Substitutions in an antibody Fv against a glyoxalase superfamily protein

The target is an alphaproteobacterial protein of the glyoxalase/bleomycin resistance protein/dioxygenase superfamily, possibly a single domain of it. The Fv sits mainly along one of its helices.

Target sequence: MAPAAGYPTLRVARPANDLAALHRFYCDGAGFSELTSFDHNGYQGLILGIPEAKWHLELLREEGVRAPRCNSDEHLLVLYMPEDQLWQTAIDRMQHHGYKPVRSHNPYWDDVGMTFEDPEGYRIVFQRRAWTL

Starting Fv: VH: EVQLQQSGPELVKPGASVKMSCKASGYFFALSIMHWVKQKPGQGLEWIGYIDVLNDEIKYNEKFKGKATLTSDKSSSTAYMELSSLTSEDSAVYYCARGNYTSYWGQGTLVTVSA VL: DIVMTQSPATLSVTPGDRVSLSCRASQSVGNQLHWYRQKSHESPRLLIKYATQLDSGIPSRFSGSGSGSDFTLSINSVEPEDVGVYYCQNSNIGSLTFGSGTKLEIK

Predicted complex (target, then binder):
């Protein structure tokens, strides 16, 4: 199905220090694709996501700038994964690459999901259910 | 239903090579990691290595470097292992298995190396 | 490399007995320790994951305990179908290590 006209594409943008470590976390671990990258005028960026999705994550390293570690355990990317085998594959990948789940700040996310923290303190949740209103 | 279906038994001569398959169904093979495990008759389980189907990253137990070669084919959802320069020490059942701890094992491929 | 040591090598029991199987890791593995049973001529079957969690469909007579480097699988009332070889297994950055196994026999 083609996307409805007028719906925006979502970019989540975050500052970054170690793009190689983050690439391992999100691509090797979480299974995202590198959609594009750039290195221009002292900015290095990774654009990560799923090729046909209407969202992506931008990780941006600025030359000469130290990005702060995430200051809240409540800054989450949440992926709803209704197919059990897709959810299990994501968890298997994260653990295969040595990433251990963390206890979520809000225990709601631990009921049917797992939370992981990237090397710079940002968190992703793999939620084992469909999103419905 | 997740299934790992392995190729049939092989009777081979010393010095030859053998290539076995593990066909996966019921899950997202292209995003997955496949392990291979050796078991000699009456003996324990010995890890050979893995292939990460997503990015073709491969890691071998040092004991099996040069002996085993792991490949995969996303289009057929099949993982392969080739064993080279066979000796009697290679006579074993070989399993494919999914994940770091694994609920899903193939049924095993028996390899018998006999002069 | 982590070495997984299982004891005893063989355990002969009578149905109804409570048994305990030991697995010791050469260094701490946290809770990254899993237990399998392999019946004759079959593939291994996962029993316990993460030291203590029963896999789906495993009878409640099985339980696991321990953390770090010392782990125990318990069967509180052995049944004849429990005959087989029991393996502990650790994973470390994709590498798998199996213990030497404990053979469970019925007298």

The site centres on the target's helical stretch from Q85 to H97, with E83 and D28 nearby. Numbering is sequential along each chain. All structures and binding effects here are computed, and none is measured. Each candidate is built on the running best, initially the starting Fv.

Q: How does VH Y101->F stack up against the running best on predicted binding?

A: Behind it. In CDR-H3, tyrosine grazes target Q88 and Q95, while phenylalanine packs against Q95. The lost hydroxyl may matter beside these polar amides, though the contacts do not establish that.

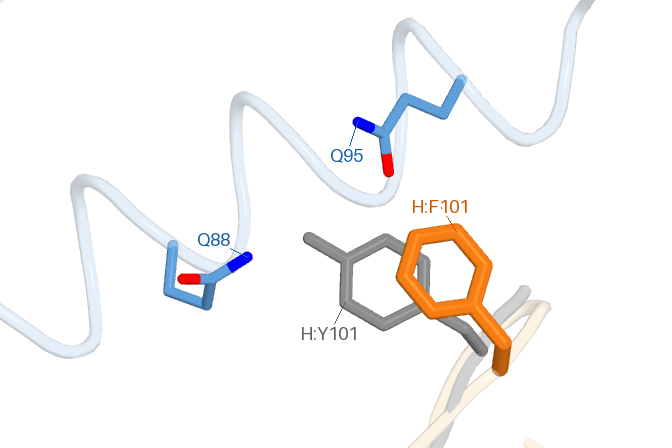
VH Y101->F beside target Q88 and Q95, with the old side chain gray, the new one orange and target residues blue. In every panel, a dashed line is a polar contact in that particular model; the text follows the consensus of the predictions, so the two can differ.

Q: Going by the prediction, would you keep VH I58->T or drop it?

A: Either way; predicted binding hardly shifts. Neither residue at this CDR-H2 position makes steady contact with the target. The hydrogen bond from VH N55 to target D28 disappears at little apparent cost. The running best retains I58.

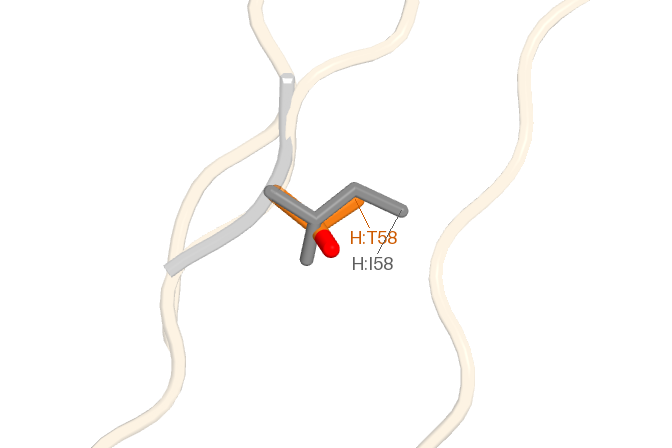
VH I58->T, with no target residue close enough to draw.

Q: Is VH Y104->L predicted to make this a better binder?

A: No, a far worse one. The CDR-H3 tyrosine only brushes target Q85, yet leucine leaves no reliable model of the complex. So slight a contact does not explain this; the ring may support the loop.

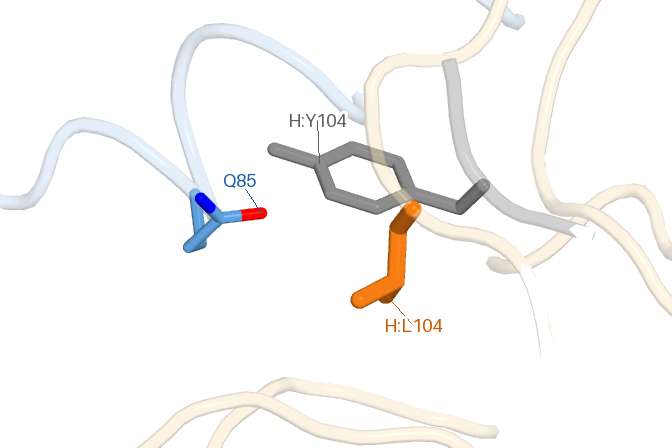
VH Y104->L near target Q85.

Q: Is VH L31->V a gain, a loss or neutral for predicted binding?

A: A large loss. This CDR-H1 leucine hydrogen-bonds to target R93 through its backbone, and with valine the Fv has no dependable placement. Valine has the same backbone atoms, but branching closer to them may disturb the loop.

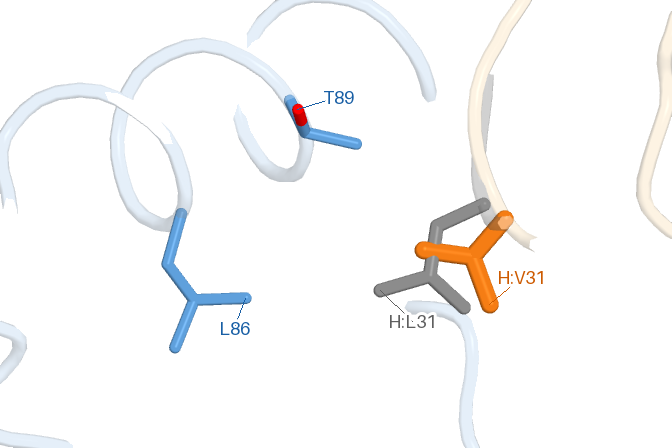
VH L31->V beside target L86 and T89.

Q: Weaker or stronger in the model: the binder with VH Y50->W?

A: Much weaker. The CDR-H2 tyrosine packs against target H96, while tryptophan leaves the binding position uncertain. Both are aromatic, so the fit probably depends on tyrosine's particular shape or hydroxyl.

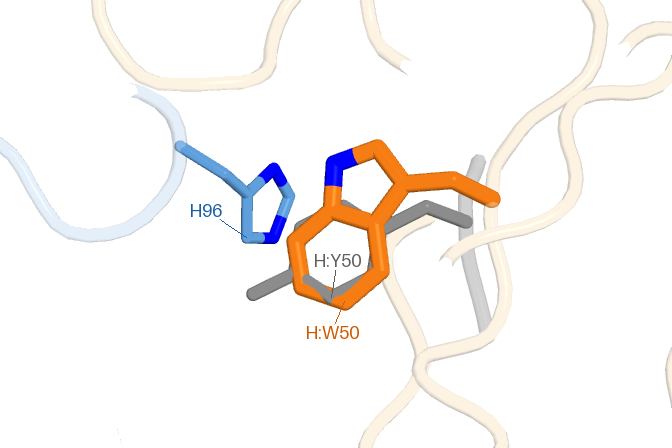
VH Y50->W beside target H96.

Q: Where does VH S32->Q stand against the running best on computed binding?

A: Far behind it. The small CDR-H1 serine lightly touches target T89 and R93. Glutamine yields no convincing complex, perhaps because it lacks room so close to the helix.

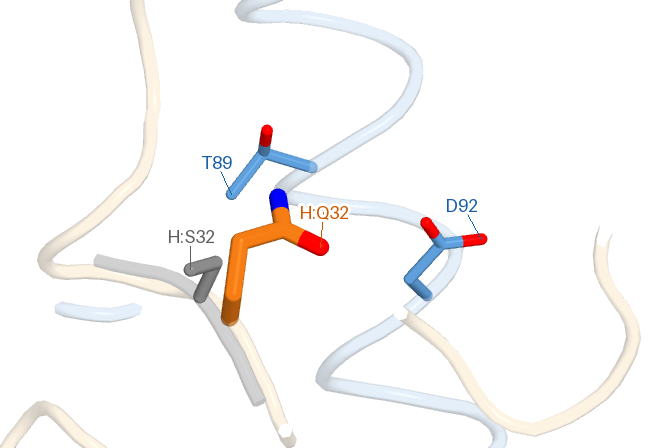
VH S32->Q laid onto the earlier design's pose, with target T89 and D92.

Q: Would you keep VL Y50->N or drop it?

A: Keep it; predicted binding improves, and it joins the running best. The CDR-L2 tyrosine hydrogen-bonds to target Q95, which asparagine scarcely reaches. VH Y101 now bonds to Q95 instead, while VH N55 loses its bond to target D28. The smaller residue may let CDR-H3 settle better against the helix.

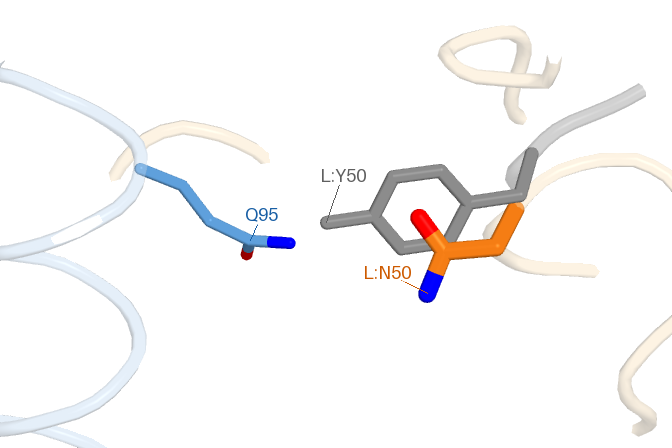
VL Y50->N beside target Q95.

Q: Does VH I33->N improve the binder in the prediction?

A: No, it makes it much worse. The CDR-H1 isoleucine packs against target R93 and H96, and with asparagine no trustworthy arrangement emerges. A polar amide is probably a poor replacement for the nonpolar surface these side chains rest on.

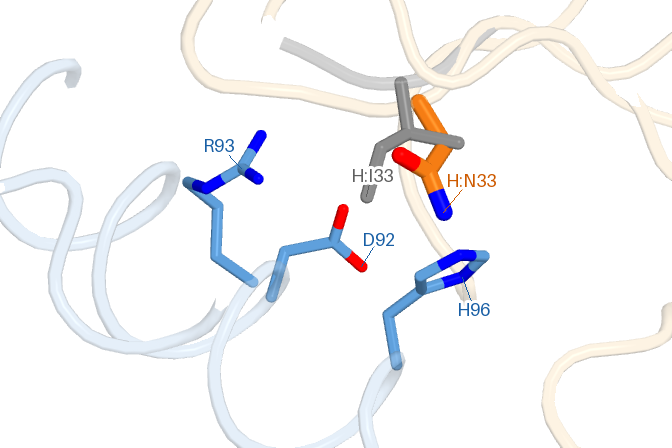
VH I33->N laid onto the earlier design's pose, with target D92, R93 and H96.

Q: Gain, loss or neutral: what is the computed effect of VH D52->T?

A: A large loss. The CDR-H2 aspartate forms a salt bridge with target R93. Neutral threonine cannot supply that charge, a likely reason the model no longer places the Fv reliably.

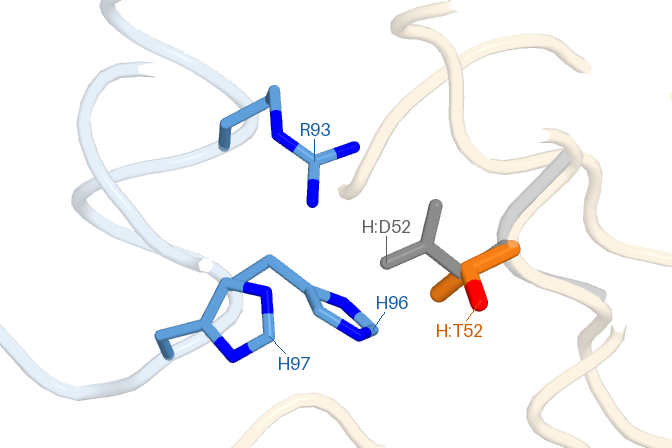
VH D52->T laid onto the earlier design's pose, with target R93, H96 and H97.

Q: Is the binder with VH L54->I expected to be weaker or stronger?

A: Far weaker. Leucine packs against target R93 from CDR-H2, while isoleucine leaves the docking unresolved. The two are equally large and similarly nonpolar, which suggests that the position of the branch matters.

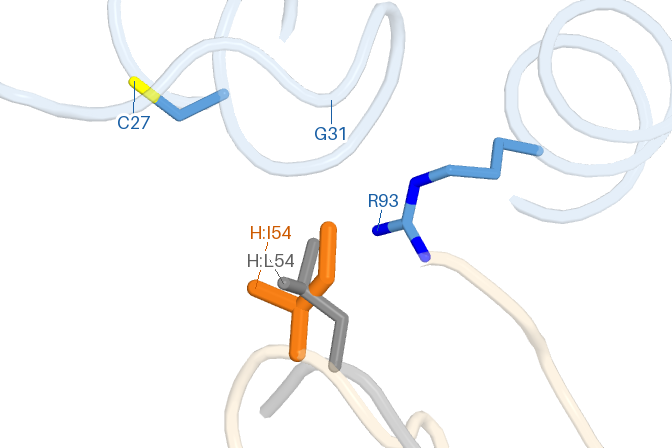
VH L54->I among target C27, G31 and R93.

Q: How does VH N100->Y compare with the running best on predicted binding?

A: It comes out ahead and is carried forward. The CDR-H3 asparagine packs on target H96 and makes a backbone hydrogen bond to target D92. Tyrosine lies against D92, Q95 and H96, and this broader coverage of the helix plausibly explains the gain. VH N55 regains its bond to target D28, while VH R98 loses one to the backbone of target Q85.

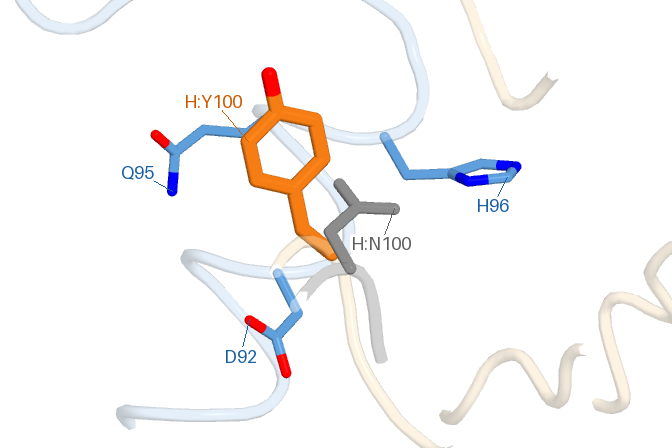
VH N100->Y beside target D92, Q95 and H96.

Q: Keep or drop VH Y50->I?

A: Drop it; predicted binding suffers badly. Tyrosine rests against target H96, and isoleucine gives no credible bound position. Taken with tryptophan's result, this suggests that neither an aromatic ring nor nonpolar bulk is enough by itself.

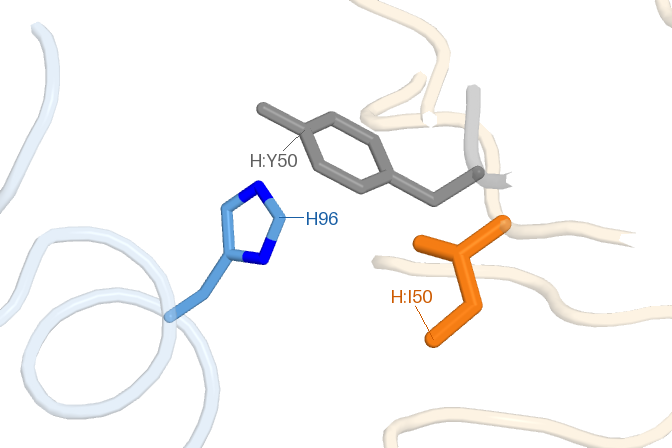
VH Y50->I beside target H96.

Q: Does the model make VL G94->D a better binder?

A: No, a worse one. The CDR-L3 glycine forms a backbone-to-backbone hydrogen bond with target H96, which aspartate only skims. A new bond from VH D52 to target H97 does not compensate. Glycine may permit a closeness or backbone shape that a side chain hinders.

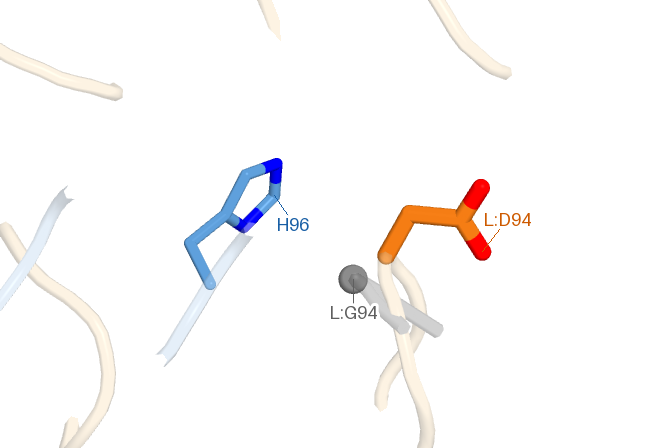
VL G94->D beside target H96.

Q: Would you label VL G94->L a predicted gain, loss or neutral?

A: A large loss. Glycine's backbone bond to target H96 gives way to a complex too uncertain to interpret. Charged and nonpolar replacements both fare worse, pointing to space or backbone geometry as the constraint.

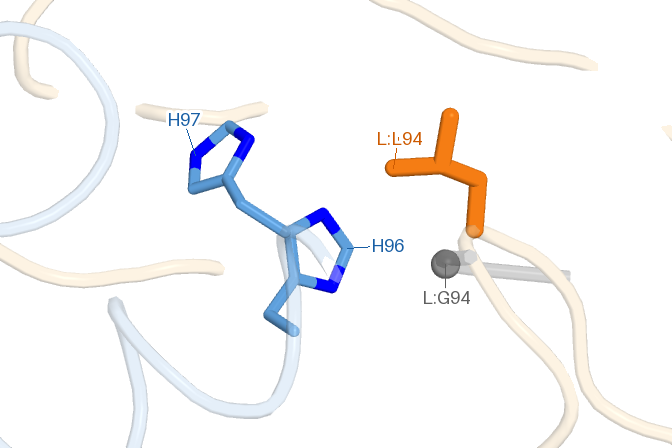
VL G94->L beside target H96 and H97.

Q: Weaker or stronger by computation: the binder with VH G99->L?

A: Much stronger, and it becomes the running best. Glycine and leucine alike make only glancing contact with target D92, so the changes lie with their CDR-H3 neighbours. VH Y100 gains a hydrogen bond to target H96, and VH Y101 gives up one to target Q95 while packing onto target W87 and Q88. Leucine may steady the loop in a shape that presents both rings well.

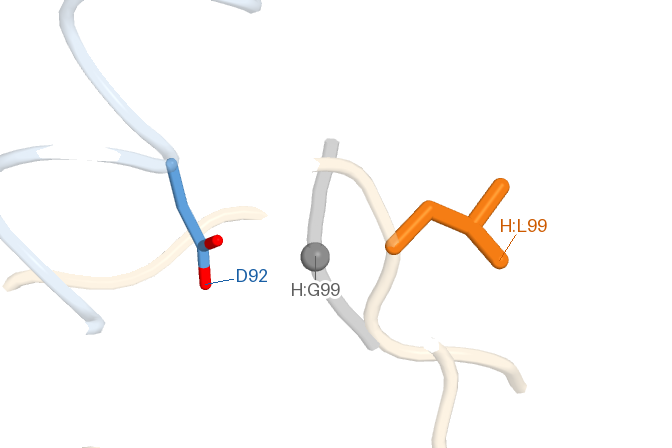
VH G99->L near target D92.

The overall best combines VL Y50->N, VH N100->Y and VH G99->L. It is predicted to bind far better than the starting Fv, with a confidently modelled interface.

Final Fv: VH: EVQLQQSGPELVKPGASVKMSCKASGYFFALSIMHWVKQKPGQGLEWIGYIDVLNDEIKYNEKFKGKATLTSDKSSSTAYMELSSLTSEDSAVYYCARLYYTSYWGQGTLVTVSA VL: DIVMTQSPATLSVTPGDRVSLSCRASQSVGNQLHWYRQKSHESPRLLIKNATQLDSGIPSRFSGSGSGSDFTLSINSVEPEDVGVYYCQNSNIGSLTFGSGTKLEIK

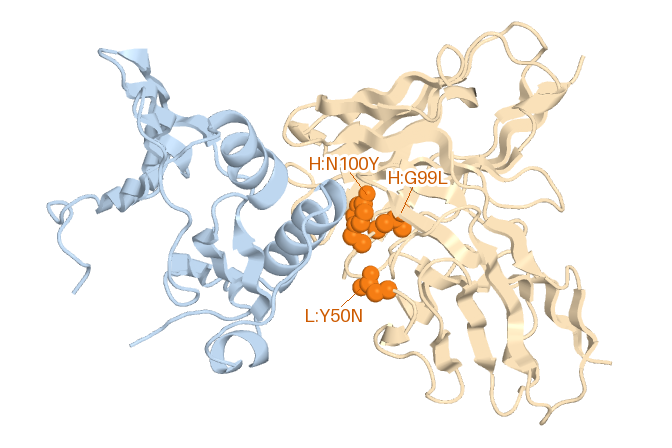
The final complex, with the target pale blue, the binder pale orange and side chains that differ from the start as orange spheres.

For this target, the predictions favor a close fit around R93 and H96. Target R93 takes a negative charge from VH D52, nonpolar packing from VH I33 and L54, and a backbone bond from VH L31. Target H96 is met by VH I33, Y50 and Y100, and by the backbone of glycine at VL 94.

In CDR-H3 they favor leucine at VH 99 and tyrosines at VH 100, 101 and 104. In the final model, VH Y101 packs against target W87, Q88, I91, M114 and R128, and VH Y104 hydrogen-bonds to target Q88. VH R98 forms a salt bridge with target D92, and VH V2, Y27 and F28 cover target Q85, though these positions are untested. Asparagine is preferred over tyrosine at VL 50.

The predictions argue against removing the charge at VH 52, making VH 33 polar, replacing VH Y50, or adding bulk at VH 32 or VL 94. Even mild-looking swaps of the leucines at VH 31 and 54 for beta-branched residues carry a large predicted cost.